The target is a bacterial 2-isopropylmalate synthase, possibly a single domain of it: MRLRLELEATGGNTAGFRIPDEVVEQLGAGRRPPVVASVGEHTWRSSIARMGDAFWLGVSKENRDLAGVEAGQVLDLEVTVDDAPRTVEPPAELAAALESDPTLAAAWARLAPSHQKEWARSIEDAKKPETRAARVGKAITALRG

The starting design is a 63-residue minibinder: SPFEELARRIAEALRPEENAEQIALFFLDAYFRRRARRGPAGEREYDRRREEAERAVREYFSQ

This is the structural model for those sequences.
Amino acid sequence: MRLRLELEATGGNTAGFRIPDEVVEQLGAGRRPPVVASVGEHTWRSSIARMGDAFWLGVSKENRDLAGVEAGQVLDLEVTVDDAPRTVEPPAELAAALESDPTLAAAWARLAPSHQKEWARSIEDAKKPETRAARVGKAITALRG
Amino acid sequence: SPFEELARRIAEALRPEENAEQIALFFLDAYFRRRARRGPAGEREYDRRREEAERAVREYFSQ
Repeated sequence: MRLRLELEATGGNTAGFRIPDEVVEQLGAGRRPPVVASVGEHTWRSSIARMGDAFWLGVSKENRDLAGVEAGQVLDLEVTVDDAPRTVEPPAELAAALESDPTLAAAWARLAPSHQKEWARSIEDAKKPETRAARVGKAITALRG
Repeated sequence: SPFEELARRIAEALRPEENAEQIALFFLDAYFRRRARRGPAGEREYDRRREEAERAVREYFSQ
């Protein structure tokens, strides 16, 4: 869905696009739709959220810098529903094992994102290398069933 | 060497797991890559640490 909208300053260092109610309805993914957004050649994943009396697509400083845009500009925004499964990046030590075993990689991809996040947090919170290794081992054992 | 000792601790922590030796080797490779300095000296240091650690892991599981 293609829109020509002003990127508006929303306070402090924040900016976003005000998304018309009818556009959110046309997207058909609820009132907090996950989306893939593009301006120019820059594409990123985000969500549209209701704030006060309007829907907004917030654009982080990082994404504004990458797209080469600033508040006050009228821009061509492309928005589509992001219906791809969201996956959590595995910690590097677990990722190494997944790269070497396609069955483990498939099992990881089938986990709900909340479970992926729990494993990633558990592994990354380990202070000692041997504790981190033990947690990586437990994750692999769980993935194998 | 401190890297051999680290490798033995990793192997010990993973010993109960299926394929513990393979997991230890993958873990240590990723662990050292994340901590490698840039440049030729950093690459030589990474290679040395990895080789020492891998030998220690293989020795640990050969018992």

The site is mostly helical, spanning target residues Ala92 to Asp101 and Pro129 to Arg144. Below, residues numbered up to 63 are the binder's, and higher numbers are the target's. All structures, and the effect of every change, are computed rather than measured. Each mutant is compared with the baseline, the best design so far.

Ala13, in the binder's first helix, rests against Glu130. Does p.Ala13Leu disrupt association with the target? Yes, predicted association is severely disrupted, and no reliable pose emerges. Leucine's shape may fit poorly here.

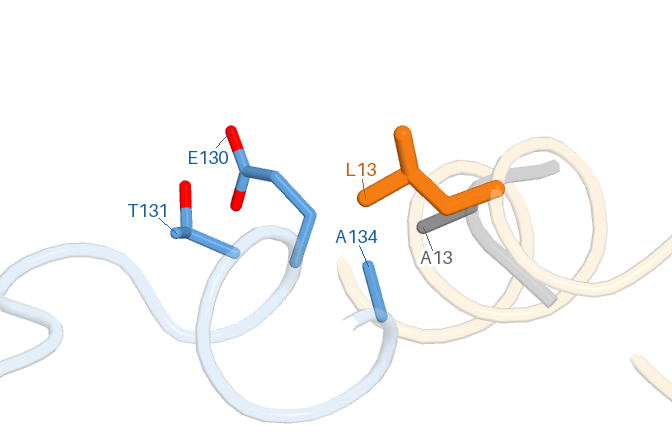
p.Ala13Leu, overlaid on the baseline pose near Glu130 and Ala134, with the old side chain gray, the new one orange and target residues blue. Each close-up shows one of several predicted models, with close polar atoms joined by dashes; the text counts only contacts that most of the models share.

Loop residue Glu17 touches Gly137 and hydrogen-bonds to Thr141. What does p.Glu17Gln do to engagement? Predicted engagement is stronger, making this the baseline. Gln17 keeps both contacts and adds a hydrogen bond to the Gly137 backbone, probably because an amide can donate where a carboxylate cannot. Neighbouring Glu18 gains a salt bridge with Arg144.

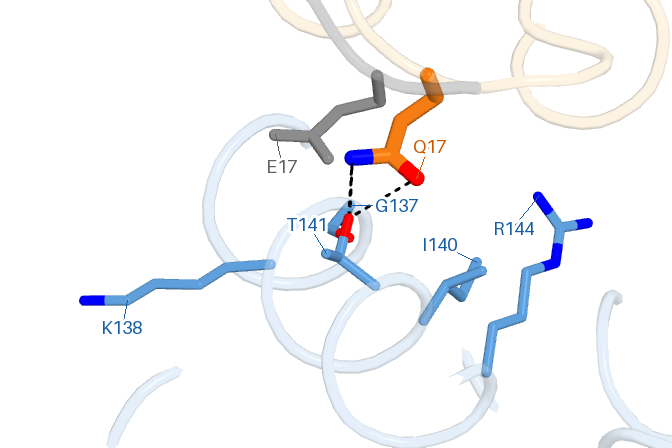
p.Glu17Gln beside Gly137 and Thr141.

Leu14 in the first helix meets Ala133, and Arg35 in the second grazes Glu93. Is p.Leu14Phe + p.Arg35Lys a stronger binder? No, it is predicted to be equivalent, and the baseline stays. Phe14 also reaches Val136 and Gly137, to no evident benefit, while Lys35 makes no lasting contact.

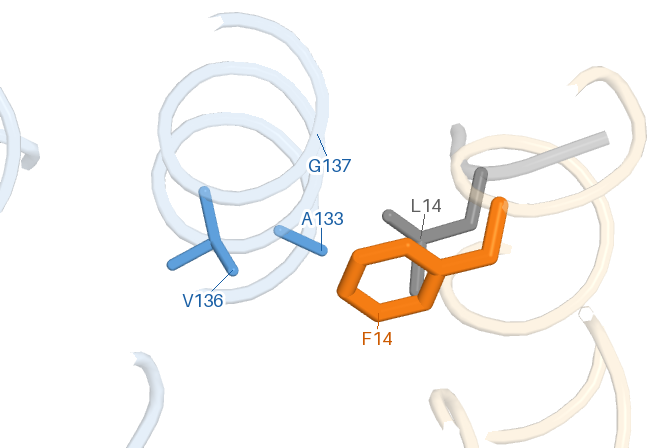
p.Leu14Phe beside Ala133, Val136 and Gly137.

Phe26, in the second helix, lies against Ala96 and Ser100. Is complex formation favoured or disfavoured by p.Phe26Ala? Favoured, in the prediction, and the change is kept. Ala26 touches only Ala96, and Ala13 shifts from Glu130 to Ala133. Removing the ring may let the helices settle better.

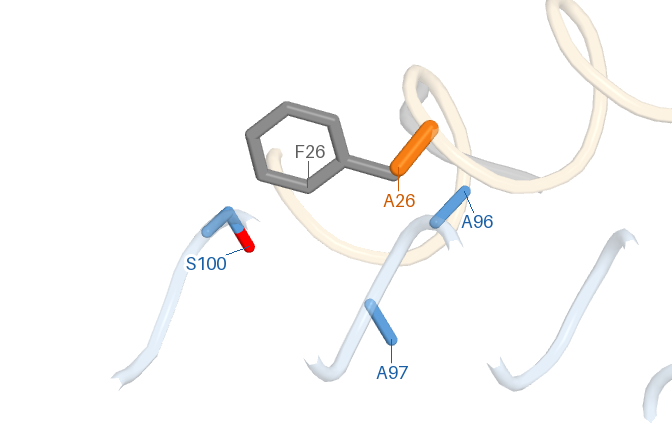
p.Phe26Ala beside Ala96 and Ser100.

Leu14 touches Ala133, and Phe27 contacts Glu93, Arg132, Ala133 and Val136. Arg34 and Arg35, both near Arg132, form salt bridges with Glu124 and Glu93 respectively. Is p.Leu14Phe + p.Phe27Met + p.Arg34Lys + p.Arg35Leu deleterious to binding? Yes, it is predicted to be highly deleterious, with no dependable pose. Losing the central ring or the salt bridges could be responsible.

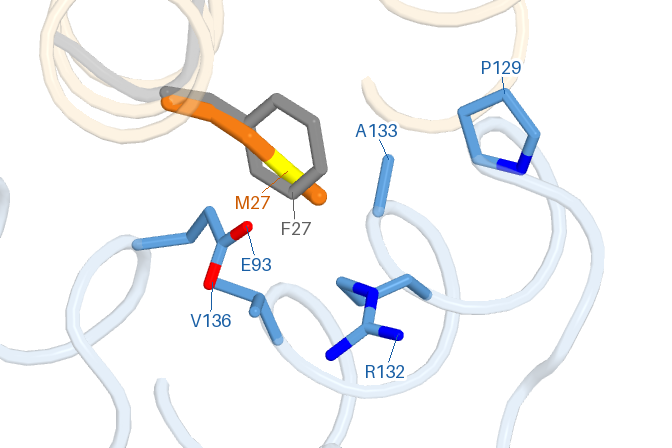
p.Phe27Met, overlaid on the baseline pose near Glu93, Arg132 and Ala133.

Ala13 now meets Ala133 and Ala134, Ile23 meets Ile140, and Glu4 and Ala20 have no stable partners. Does p.Glu4Arg + p.Ala13Ile + p.Ala20Pro + p.Ile23Leu disrupt association? No, predicted association is promoted, and all four carry forward. Ile13 adds Glu130 and Leu23 adds Ala97, while Arg4 and Pro20 stay clear. Fuller packing may help, though no change is isolated. Isoleucine, branching nearer the backbone, may fit position 13 better than leucine, but the surroundings have changed too.

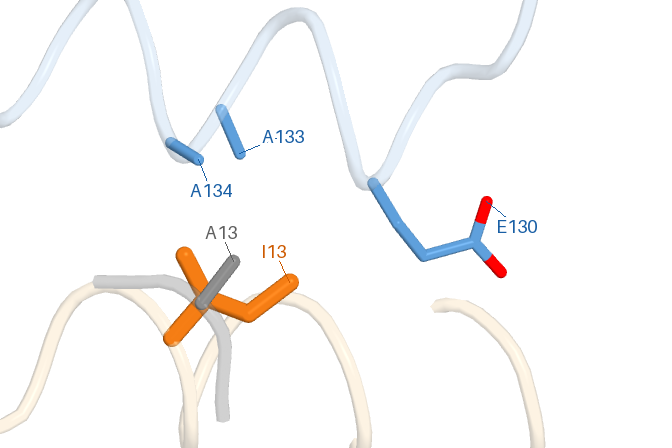
p.Ala13Ile beside Glu130, Ala133 and Ala134.

In the second helix, Gln22 brushes Ser100, and Ala30 sits against Ala92 and Glu93. What follows from p.Gln22Arg + p.Ala30Ile? Probably stronger engagement, by prediction, and both join the baseline. Each keeps its partners, but isoleucine may fill the space better. Phe27 trades Val136 for Pro129, and Arg34 switches its salt bridge from Glu124 to Glu93.

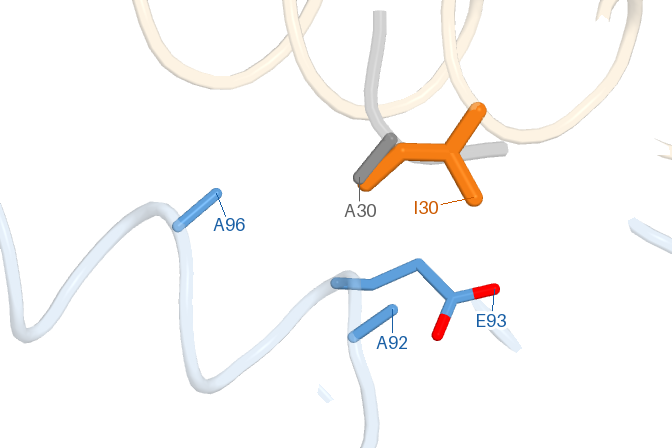
p.Ala30Ile beside Ala92 and Glu93.

Glu12 has no steady target contact, while Ile30 covers Ala92 and Glu93. Is p.Glu12Ala + p.Ile30Ala a stronger binder? No, it is predicted to be weaker. Ala30 keeps both partners, but Phe27 slips from Pro129 back to Val136, suggesting that isoleucine helps seat this helix.

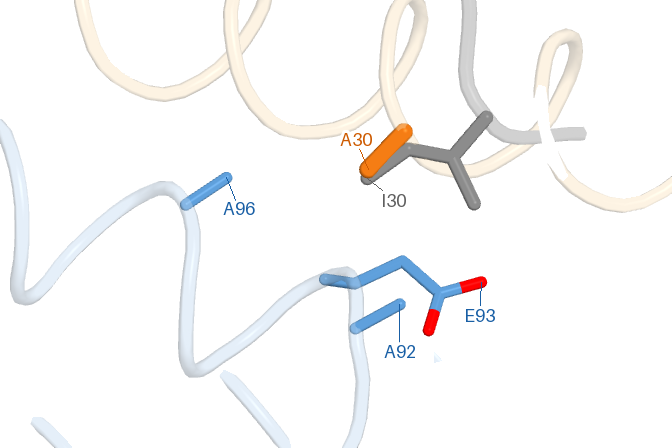
p.Ile30Ala beside Ala92 and Glu93.

Leu6 touches Pro129, Arg22 skims Ser100, Phe27 meets Glu93, Pro129, Arg132 and Ala133, and Ile30 meets Ala92 and Glu93. Does p.Leu6Lys + p.Arg22Leu + p.Phe27Asn + p.Ile30Tyr favour or disfavour the complex? It is strongly disfavoured in the model, which finds no convincing arrangement. Polar replacements at 6 and 27 probably strip away nonpolar packing, and tyrosine may crowd position 30.

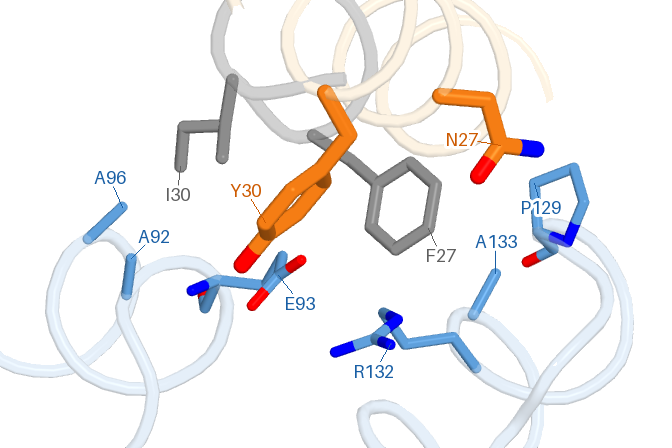
p.Phe27Asn and p.Ile30Tyr, overlaid on the baseline pose near Ala92, Glu93 and Pro129.

Loop residue Asn19 has no regular partner, whereas Ile30 adjoins Ala92 and Glu93. Is p.Asn19Val + p.Ile30Ala deleterious? Yes, predicted binding suffers. Val19 stays clear, and Phe27 again loses Pro129. Two weaker mutants now share Ala30, making it the likely cause.

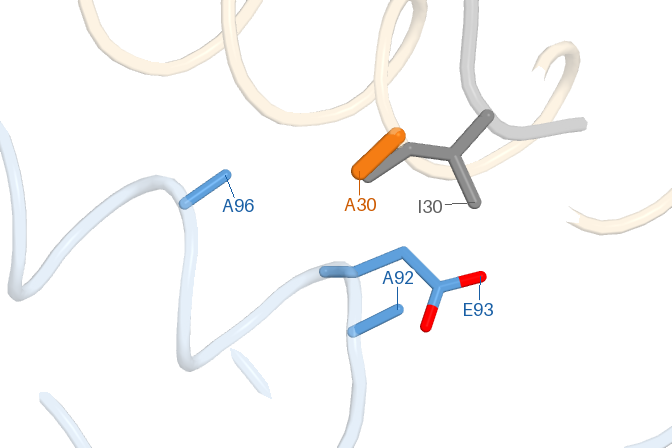
p.Ile30Ala next to Ala92, Glu93 and Ala96.

Ile10, in the first helix, lies across Pro129, Glu130 and Ala133, and Ile30 lies on Ala92 and Glu93. Does p.Ile10Tyr + p.Ile30Arg disrupt association? Yes, drastically in the prediction, leaving no trustworthy pose. Either larger side chain might crowd the interface, and Arg30 could be repelled by Arg132.

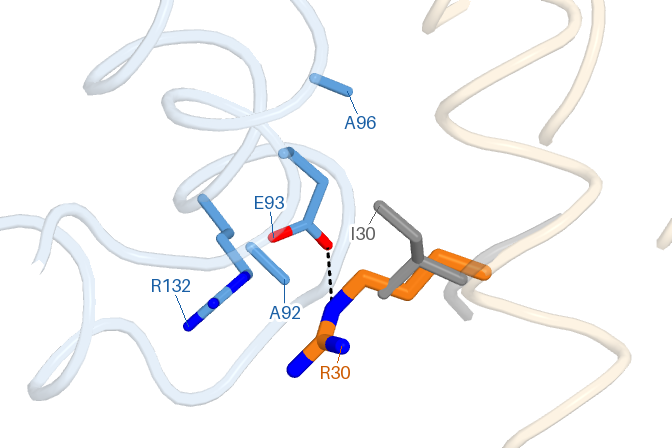
p.Ile30Arg, overlaid on the baseline pose near Glu93 and Arg132.

Glu18 pairs with Arg144 but sits near the like-charged Asp101. Arg22 grazes Ser100, and Pro16 and Arg35 now lack steady contacts. How does p.Pro16Gly + p.Glu18Pro + p.Arg22Pro + p.Arg35Glu affect engagement? Predicted engagement is weaker. Pro18 touches Arg144 without a salt bridge, and the other three have no firm partners. Reshaping the loop or putting proline into the second helix may be costly.

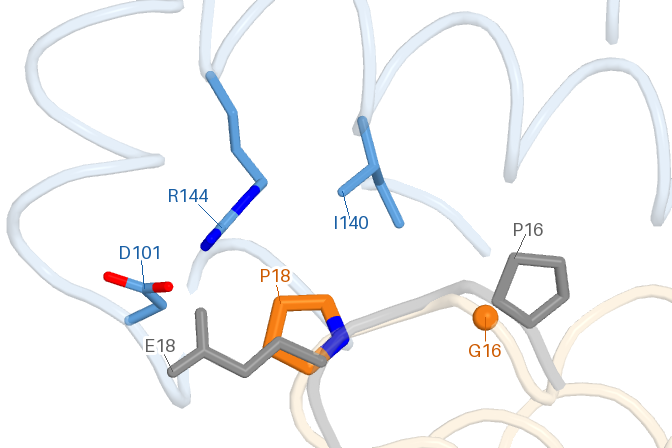
p.Glu18Pro and p.Pro16Gly near Asp101, Ile140 and Arg144.

Glu18 lies between Arg144 and Asp101, while Glu45, in the third helix, is off the interface. Is p.Glu18Gly + p.Glu45Asp a stronger binder? No, it is modelled as equivalent and is not kept. Gly18 only brushes Arg144, and Asp45 stays clear. Relief from Asp101 repulsion may offset the lost salt bridge.

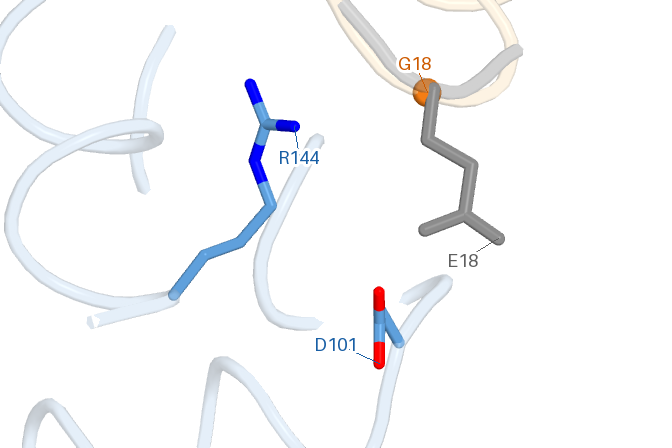
p.Glu18Gly near Asp101 and Arg144.

Glu18 contacts Arg144, and Ile30 contacts Ala92 and Glu93. Is complex formation favoured or disfavoured by p.Glu18Met + p.Ile30Leu? Heavily disfavoured, by prediction, with no credible pose. Since position 18 tolerates glycine, leucine's different branching at 30 is the likelier problem, though methionine is not cleared.

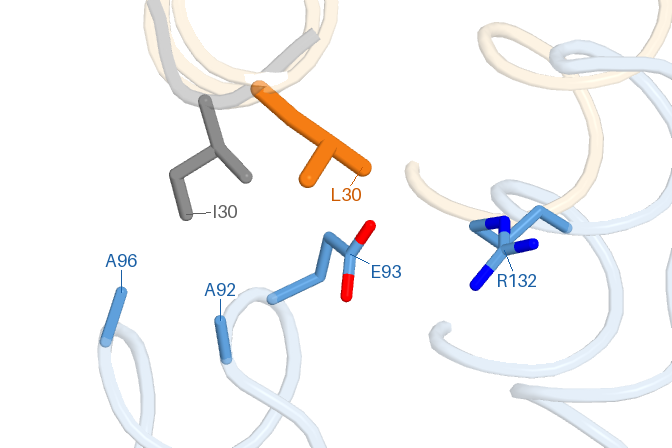
p.Ile30Leu, overlaid on the baseline pose near Ala92 and Glu93.

Glu18 still bridges to Arg144, close to Asp101. Is p.Glu18Gly alone deleterious? No, it is predicted to be neutral, and the baseline stands. Gly18 makes no sustained contact, so the salt bridge appears dispensable.

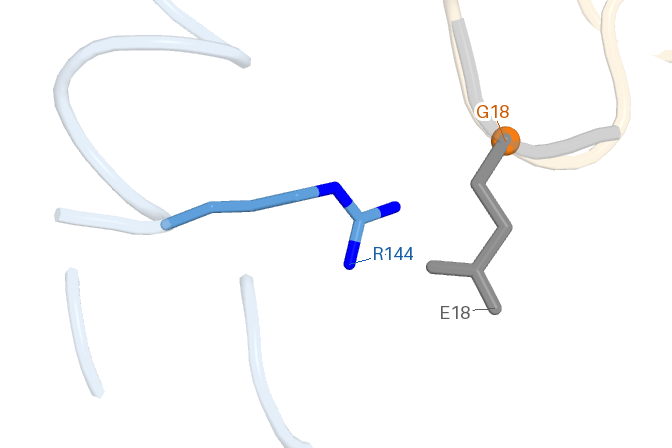
p.Glu18Gly near Arg144, with the baseline binder overlaid on the mutant's pose.

Ile13 covers Glu130, Ala133 and Ala134, Glu18 pairs with Arg144, Arg22 skims Ser100, and Tyr31 meets Pro129. Does p.Ile13Thr + p.Glu18Arg + p.Arg22Glu + p.Tyr31Trp disrupt association? Yes, predicted association falls sharply. Thr13 loses Glu130, Arg18 faces the like-charged Arg144, Glu22 loses touch, and Trp31 adds Arg132. Thinner packing and repulsion may both contribute.

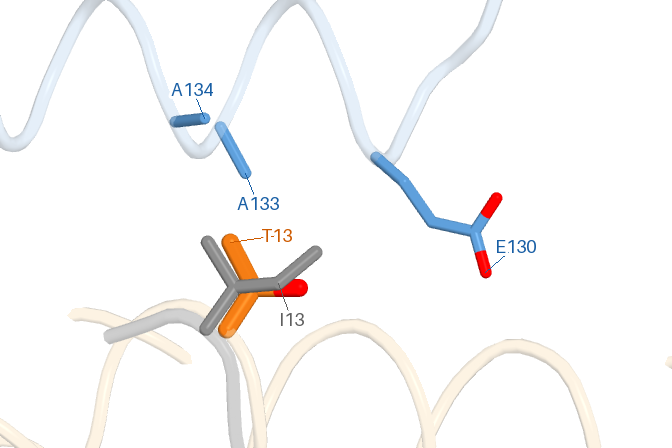
p.Ile13Thr beside Glu130, Ala133 and Ala134.

Leu14 rests on Ala133. What does p.Leu14Phe alone do to engagement? Probably nothing, according to the prediction, so leucine stays. The ring adds Val136, suggesting room for bulk but little reward.

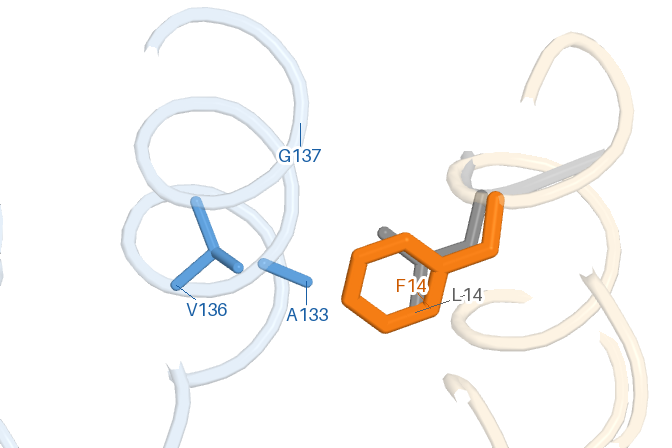
p.Leu14Phe next to Ala133 and Val136.

Glu12, in the first helix, has no lasting target partner. Is p.Glu12Ala a stronger binder? No, it is predicted to be equivalent and is not adopted. Ala12 also stays clear, which points to p.Ile30Ala as the source of the loss when the two are combined.

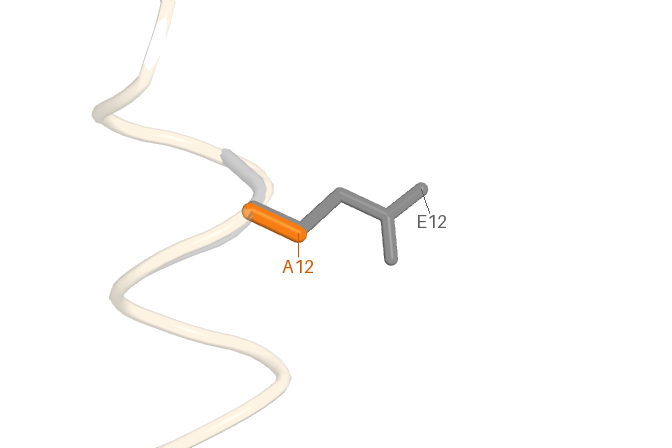
p.Glu12Ala, with no target residue close enough to draw.

The best design, with a confidently modelled interface and far better predicted binding than the start, carries p.Glu4Arg + p.Ala13Ile + p.Glu17Gln + p.Ala20Pro + p.Gln22Arg + p.Ile23Leu + p.Phe26Ala + p.Ala30Ile: SPFRELARRIAEILRPQENPERLALAFLDIYFRRRARRGPAGEREYDRRREEAERAVREYFSQ

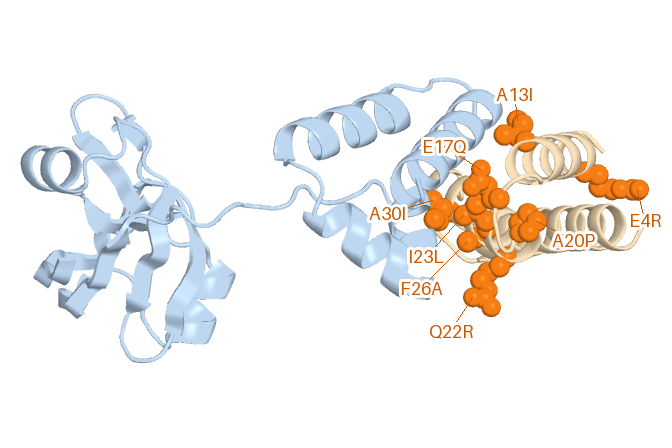
The final complex, with the target pale blue, the binder pale orange and side chains that differ from the start as orange spheres.

For this target, the predictions favour nonpolar packing from two binder helices. Leu6, Ile10, Ile13 and Leu14 cover the stretch from Pro129 to Ala134, while Leu23 meets Ile140, and Phe27 and Tyr31 reach Pro129. The best-supported preferences are an amide at 17 to hydrogen-bond with Gly137 and Thr141, a small residue at 26, and isoleucine at 30 against Ala92 and Glu93. Arg34 supplies a salt bridge to Glu93, whereas the one from Glu18 to Arg144 seems optional, and positions 12 and 14 have some latitude.

The predictions argue against leucine at 13 and alanine at 30. On evidence from combined changes only, they also discourage replacing Phe27, putting tyrosine at 10, using leucine, tyrosine or arginine at 30, and placing a positive charge opposite Arg144.